Student: Which surface of the target does this minibinder cover? The target is the haemolysin activator HlyB C-terminal domain-containing protein from Limnohabitans sp. 2KL-1.

Target sequence: MGSDVGTYRYAEVTVQWCHALYEPGFWQFKASGLIRFKPSGELSSLDRFYLGGQDTVRGYSLGSASGDQGVLAQLEMRRSLRYAGLVSGEAYAFLDWGTAQDPAKSASDRLRSAGLGAQLKVNDTLGVDVMASRQLAPHLTSPTRVMVRLVLSH

Starting binder: GSYLMIEIRLYDGDELLYRILIIQDLDAKVPVYNFYYLDKDKEIKKIVIEADNIEDALKEFFEKINQ

Predicted complex (target, then binder):
């Protein structure tokens, strides 16, 4: 703990706020942020910060932006779905934003996207997630996407 | 209900040197911060700190783990 804290190469700080309303309909509101920064020294190319893909700025391919430092912000709203009186999944909407600074470039790459989706429960172990996303800025390859994912829980 | 979660991760390349997770229940009447960290033996430890703000909570946390 002690001396190693003063010799690190880079740091990531994540902050997540969650607010749940249980009636009517069980809403969840999430806001999260991640900051990656390099206080000093040089990073190897293997230590890059990447944006894009399902976990960061949804709707862009993984690595659509990269650099040594960066920021990611995500807003998401979810609501329980009901069928025949039973909760069968969640519908959600999101806004994702991120930027990455590459020292080999004169400007930072910036990505912004929004989307909608639903996660549906097929049975106790299997779910399906359907998501539609839109690249808001910049428009890269296939700026509107629909993705279907199988989700296993156990 | 509402909560705030803060995670701090320090790296040297792909080596994780340090990790602190802080969870605060925002519905509580007084600010209470739950700190989770790895000790020297890589075991998860928990410290609960009541403080007026996150800055004071962090100061107390580091004072406690340096004893």
């Amino acid at each position: 703990m002690g001396s190693d804290v003063g010799t690190y190469r880079y740091a990531e700080v994540t902050v997540q706020w969650c607010h749940a309303l249980y009636e009517p309909g069980f809403w969840q509101f999430k806001a999260s942020g991640l900051i990656r920064f390099k206080p000093s020294g040089e990073l190897s190319s293997l230590d890059r910060f990447y944006l894009g893909g399902q976990d960061t700025v949804r709707g862009y391919s993984l690595g659509s932006a990269s650099g040594d430092q960066g920021v990611l912000a995500q807003l998401e709203m979810r609501r329980s779905l009901r069928y025949a009186g039973l909760v069968s999944g969640e519908a959600y909407a999101f806004l994702d934003w991120g930027t990455a600074q590459d020292p080999a470039k004169s400007a930072s790459d910036r990505l912004r996207s929004a989307g909608l989706g639903a996660q549906l429960k097929v049975n106790d172990t299997l779910g399906v997630d359907v998501m539609a996303s839109r690249q808001l800025a910049p428009h890269l390859t296939s700026p509107t996407r629909v993705m279907v994912r199988l989700v296993l829980s156990h | 209900g509402s909560y705030l979660m803060i995670e701090i991760r320090l790296y040297d390349g792909d080596e994780l040197l340090y990790r602190i997770l802080i969870i605060q229940d925002l519905d509580a009447k007084v600010p209470v911060y739950n700190f989770y960290y790895l000790d020297k033996d890589k075991e998860i430890k928990k410290i609960v700190i009541e403080a007026d703000n996150i800055e004071d909570a962090l100061k107390e946390f580091f004072e406690k783990i340096n004893q």

Tutor: It covers an exposed strand, roughly target R9 to A20, and the loop just before it. The first strand of the 67-residue binder pairs with it through backbone hydrogen bonds, while side chains rest against target residues such as Y10, V15, Q16 and C18. Every structure and binding effect here is computed rather than measured.

Student: In round one, would the binder substitutions Y3->W and R9->Y hurt its grip?

Tutor: Yes, predicted binding weakens greatly. Both positions lie in the pairing strand and keep their backbone bonds, to target C18 and E12 respectively, and the larger W3 also reaches target Q16. Binder G13 loses its hydrogen bond to target Y10, but these small shifts hardly explain such a drop. The start remains the working design.

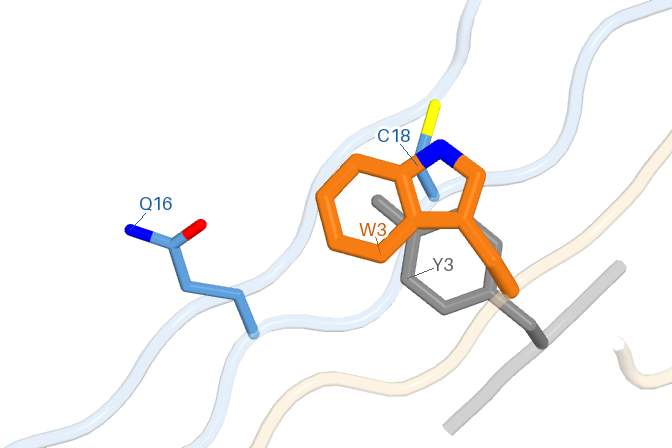
Y3->W beside target Q16 and C18, with the old side chain gray, the new one orange and target residues blue. Throughout, dashed lines are the polar contacts of just the one model drawn; the text follows the consensus of the predictions, so the two can differ.

Student: Do G1->F and R9->V make the binder stickier?

Tutor: No, it is modelled as less sticky. At the binder's tip, F1 keeps the backbone bond to target A20 and lays its ring against that residue. V9 still pairs with target E12, while binder G13 again loses its bond. Both rounds remove binder R9, so its long, charged side chain may matter, though neither tests it alone.

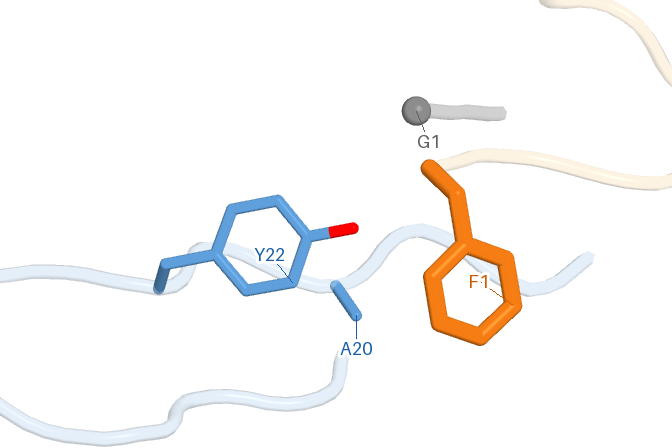
G1->F with target A20 and Y22.

Student: If G1->R and S2->V were the only differences from the working design, would binding remain the same?

Tutor: No, it is predicted to fall sharply. Originally, binder G1 bonds to the backbone of target A20, and S2 to target H19. The variant has no reliable bound arrangement, so its contacts cannot be read. Losing glycine's flexibility or serine's hydroxyl could be responsible.

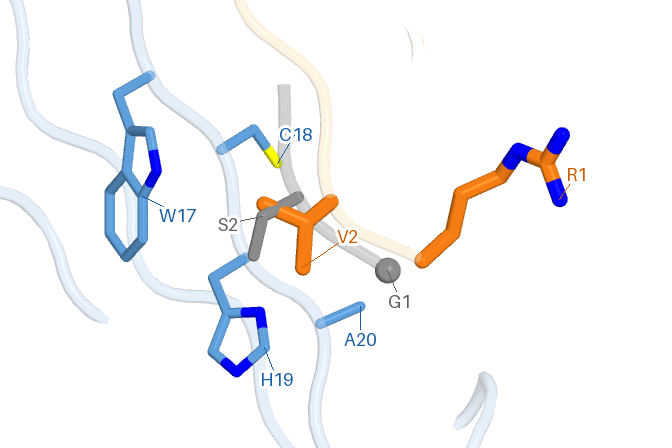
G1->R and S2->V with target W17, C18, H19 and A20.

Student: S2->G with E7->M: good idea or bad idea for binding?

Tutor: Bad idea; computed binding drops. Without a side chain, binder G2 only brushes target C18 and H19, although G1 picks up a backbone bond to H19. Mid-strand, M7 keeps the pairing with target T14 but adds nothing, and the bond from binder G13 disappears.

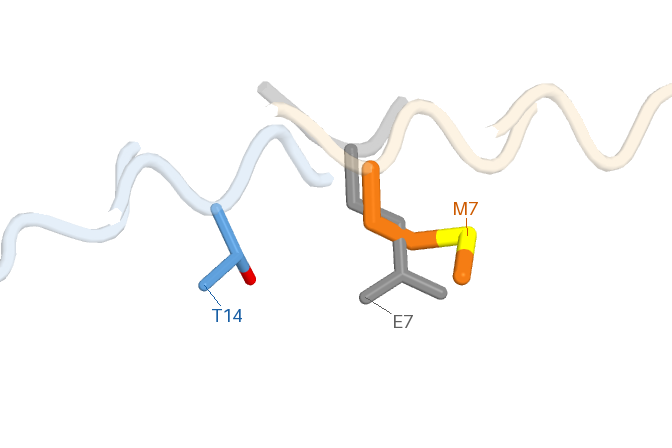
E7->M with target T14.

Student: Do M5->G and E7->R give better affinity than the working design has?

Tutor: No, poorer predicted affinity. The backbone bonds to target Q16 and T14 survive, but G5 cannot lean against Q16 as methionine does, and binder G13 loses its bond. Glycine also tends to destabilize strands, which may contribute, as may the charge reversal at binder position 7.

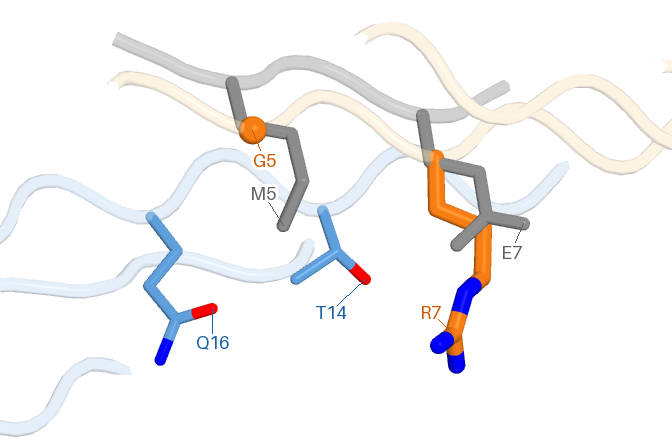
M5->G and E7->R with target T14 and Q16.

Student: Would L10->Y and D12->E hurt the binder's grip?

Tutor: No, they are predicted to improve it. Near the end of the pairing strand, binder L10 touches target V5, Y8 and A11, whereas the tyrosine lies against target R9 and A11. Binder D12 already touches target R9, but glutamate, one carbon longer, forms a salt bridge with it and reaches target T7. An aromatic ring and an acid both suit arginine, so either could help. The bond from binder G13 to target Y10 vanishes here too, so it seems dispensable. Both substitutions enter the working design.

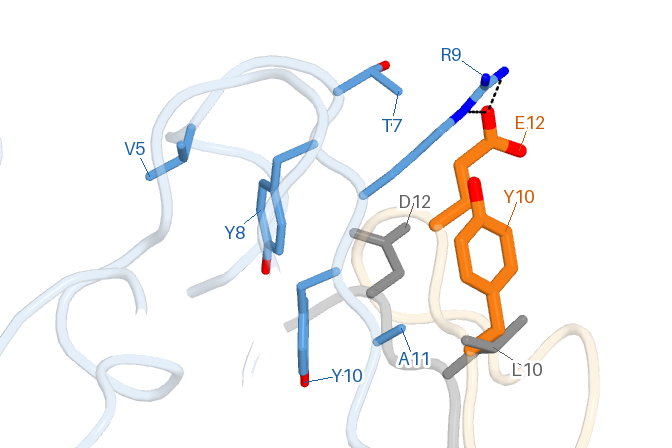
L10->Y and D12->E with target V5, T7, Y8, R9, Y10 and A11.

Student: Do Y18->M and R19->Y make the binder stickier?

Tutor: Yes, stickier in the prediction. Both sit in the binder's second strand, and neither holds a steady target contact before or after. Elsewhere, binder S2 switches its hydrogen bond from target H19 to the A20 backbone, and binder M5 gains contact with target T14. Binder G1 and L4 lose their hold on target A20 and W17. The effect may be indirect, through how the second strand supports the first. Both substitutions are carried forward.

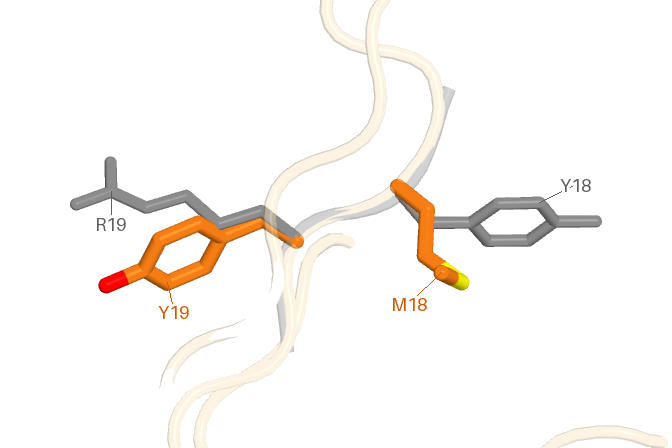
Y18->M and R19->Y, with no target residue near enough to be drawn.

Student: With S2->H and D27->N as the only differences, would binding remain the same?

Tutor: No, it is expected to decrease. Binder H2 gives up serine's bond to the target A20 backbone, instead bonding to target W17 and resting against W17 and H19. In a binder loop, N27 loses aspartate's faint contact with target Y22, and binder M5 slips off target T14. The new contacts apparently fail to repay those losses.

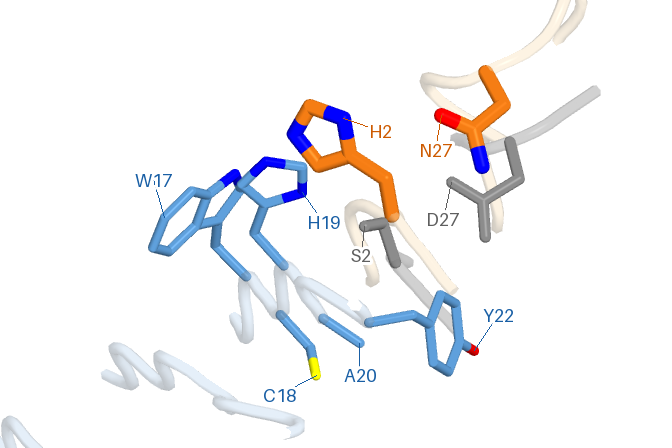
S2->H and D27->N with target W17, C18, H19, A20 and Y22.

Student: Y10->K with L26->A: good idea or bad idea?

Tutor: Bad idea; modelled binding drops. In the working design, binder Y10 hydrogen-bonds to target R9 and nestles against target R9, Y10 and A11. Lysine forfeits all that and puts a positive charge beside the arginine, so repulsion is a plausible cause. However, the shortened loop residue A26 also loses a light touch on target W17 and C18, and binder M5 leaves target T14.

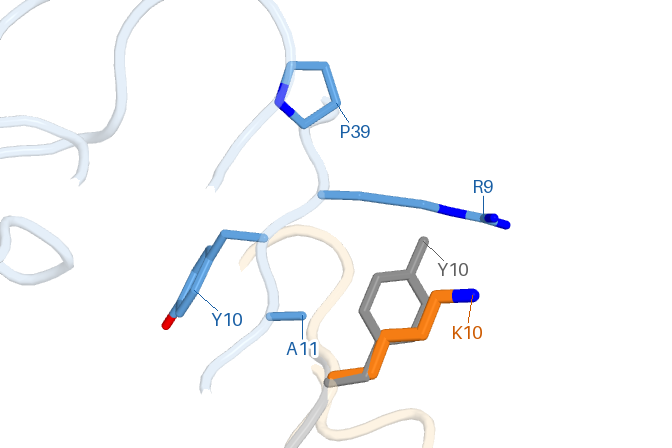
Y10->K with target R9, Y10, A11 and P39.

Student: Do E7->P and D14->E give better affinity?

Tutor: No, much poorer predicted affinity. Binder P7 touches target T14 and retains a backbone bond to it, but proline has no amide hydrogen to donate and generally distorts strands. Contacts along the binder's first few residues also revert to their starting pattern. In the loop, E14 escapes the like-charge encounter between binder D14 and target D47, which sounds helpful, so proline is the likelier cause.

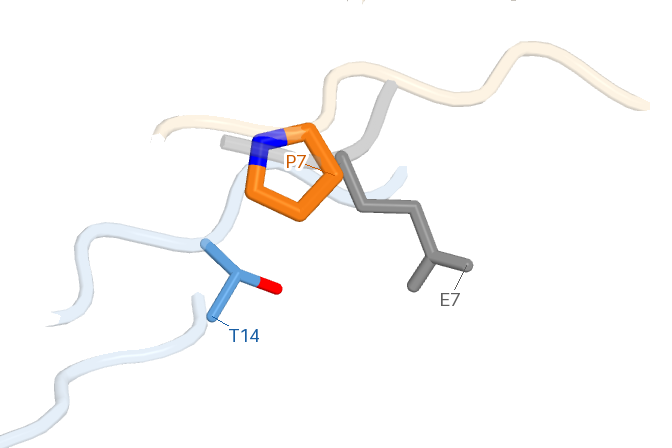
E7->P with target T14.

Student: Would S2->N and Y11->F hurt the grip?

Tutor: Yes, they are predicted to weaken binding. Binder N2 keeps the bond to target A20 and adds a hydrogen bond and packing with target H19. Binder F11, lacking only the hydroxyl, still pairs with and lies against target Y10. Apart from binder M5 leaving target T14, the contacts offer little explanation.

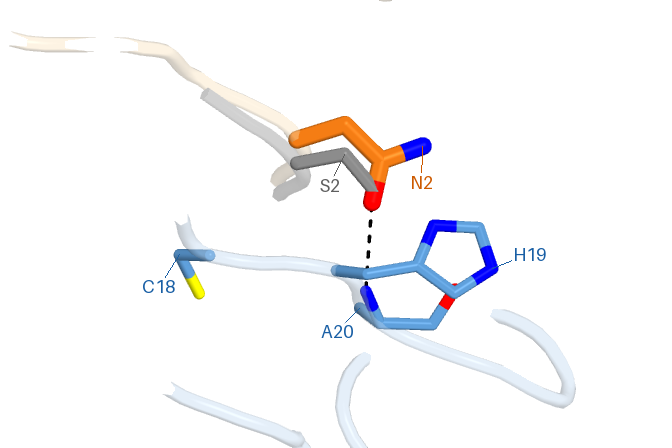
S2->N with target C18, H19 and A20.

Student: Do S2->A and Y3->S make it stickier?

Tutor: No, less sticky by the computation. Binder A2 touches target H19 but has no hydroxyl for A20, whose backbone bonds to binder G1 instead. S3 still pairs with target C18, yet the ring that covers that residue is gone, and binder M5 loses target T14. Backbone pairing probably needs side-chain cover as well.

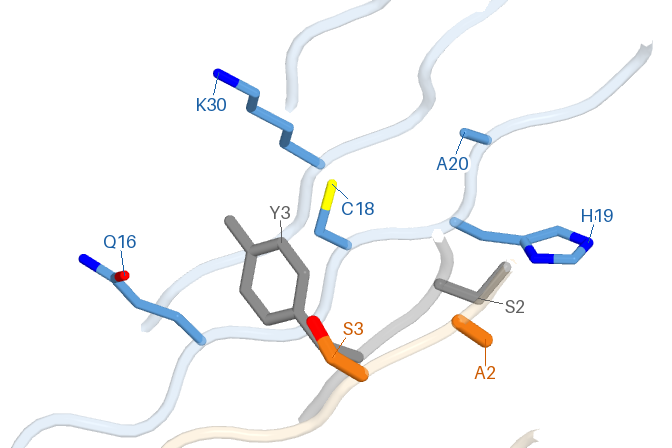
Y3->S and S2->A with target Q16, C18, H19, A20 and K30.

Student: If only L4->Y and E7->S differed, would binding remain the same?

Tutor: No, the prediction is a decrease. Binder L4 only grazes target V15, Q16 and W17, while tyrosine sits firmly against V15 and W17. S7 keeps the backbone bond to target T14, but binder M5 loses its contact there. Either the ring fits less comfortably than it appears, or the short serine costs more than the ring gains.

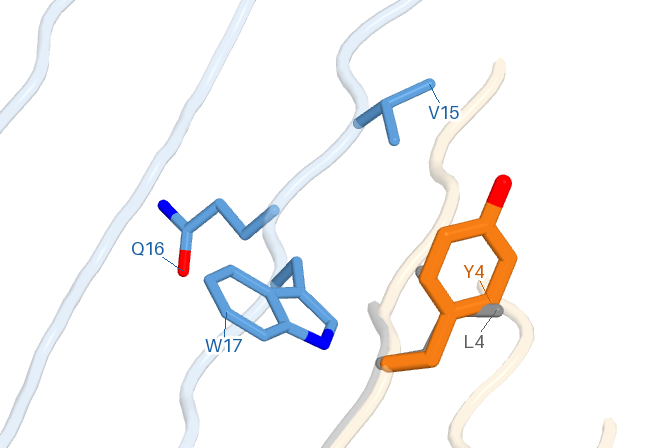
L4->Y with target V15, Q16 and W17.

Student: L4->M with L26->S: good idea or bad idea?

Tutor: Bad idea; predicted affinity falls. Binder M4 merely skims target Q16 and W17, and S26 loses leucine's light contact with target W17 and C18. Binder S2 returns from target A20 to H19, with G1 taking over A20. Both rounds that shrink binder L26 fare worse, so it may support this end of the interface.

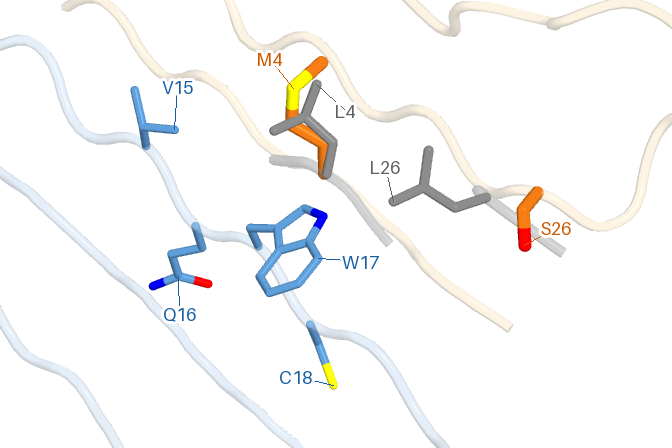
L4->M and L26->S with target V15, Q16, W17 and C18.

Student: Do E7->Q and D27->E give better affinity?

Tutor: No, about equal predicted affinity. Binder Q7 keeps glutamate's shape and its backbone bond to target T14. The longer E27 turns a faint touch on target Y22 into packing and a hydrogen bond. Binder M5 loses target T14 here too, so that loss need not be costly. The working design is unchanged.

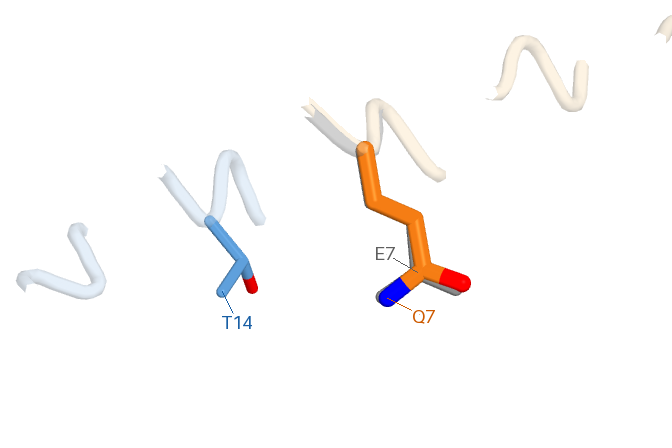
E7->Q with target T14.

Student: Would E12->A and D27->E hurt the grip?

Tutor: No, modelled binding holds steady. Binder A12 still touches target R9 but loses the salt bridge and the contact with target T7, while E27 again bonds to target Y22. Either that gain offsets the loss, or the salt bridge matters less than it seems. Neither substitution is kept.

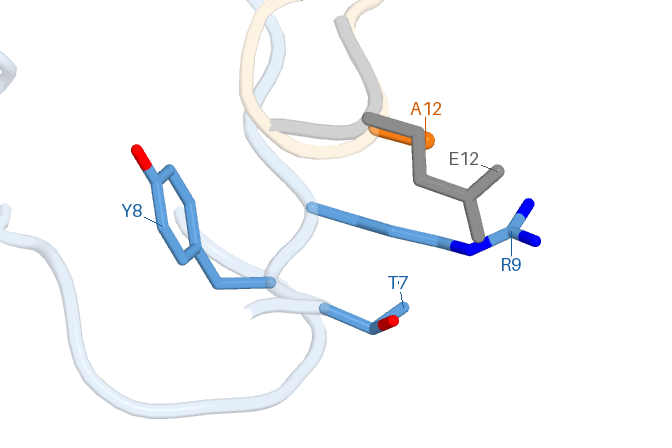
E12->A with target T7, Y8 and R9.

Student: Do Y3->W and G13->K make it stickier?

Tutor: No, about equally sticky in the prediction, so neither is adopted. Binder W3 keeps tyrosine's contacts with target C18 and adds Q16. In the loop, K13 retains glycine's backbone bond to target Y8 and leans against it, and binder L4 regains target W17. Tryptophan seems tolerated here, which casts suspicion on R9->Y in round one, although the backgrounds differ.

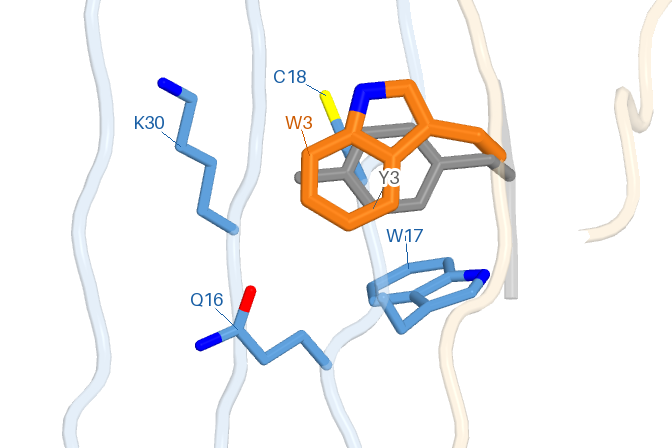
Y3->W with target Q16, W17, C18 and K30.

Student: With only I6->V and D14->N changed, would binding remain the same?

Tutor: Yes, it is expected to stay about the same. Binder V6, branched and nonpolar like isoleucine, still meets target V15. Neutral N14 removes the like charge near target D47 and only brushes that residue and target Y8, suggesting the repulsion is minor. The working design stands.

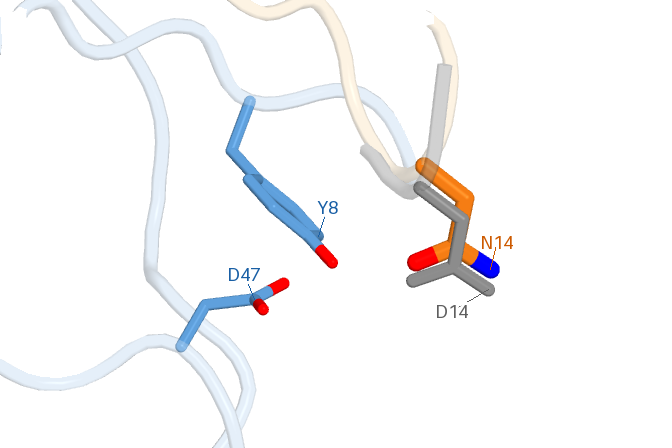
D14->N with target Y8 and D47.

Student: Which design comes out best overall?

Tutor: The one carrying L10->Y, D12->E, Y18->M and R19->Y. It is predicted to bind far better than the start, with a confidently modelled interface.

Final binder: GSYLMIEIRYYEGDELLMYILIIQDLDAKVPVYNFYYLDKDKEIKKIVIEADNIEDALKEFFEKINQ

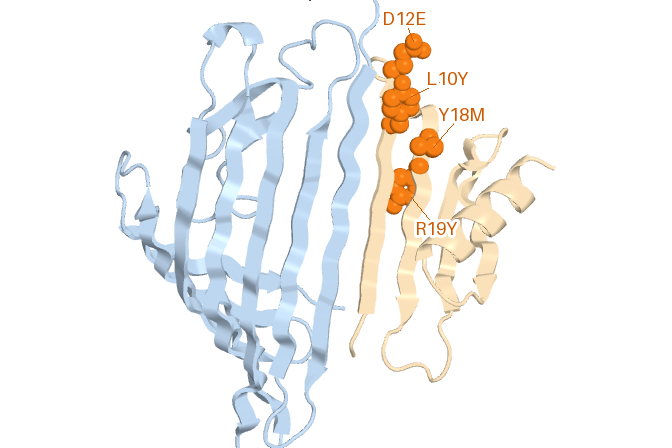
The final complex, with the target pale blue, the binder pale orange and side chains that differ from the start as orange spheres.

Student: So what does this target want from a binder?

Tutor: The predictions favor a regular strand, with binder positions 3, 5, 7, 9 and 11 pairing with target C18, Q16, T14, E12 and Y10. On the binder, they favor an aromatic at 3, methionine at 5, branched nonpolar residues at 6 and 8 against target V15 and V13, and tyrosine at 11. Target R9 is suited by binder Y10 and E12, though the acid may be optional. Away from the interface, binder M18 and Y19 help as a pair.

Since the substitutions come in pairs, individual credit is uncertain. Still, the predictions favor keeping binder S2, L4, R9 and L26, with glutamate or glutamine at 7. They argue against proline or glycine within the pairing strand, a positive charge at binder position 10, and bulk at the binder's tip, where extra contacts bring no predicted gain.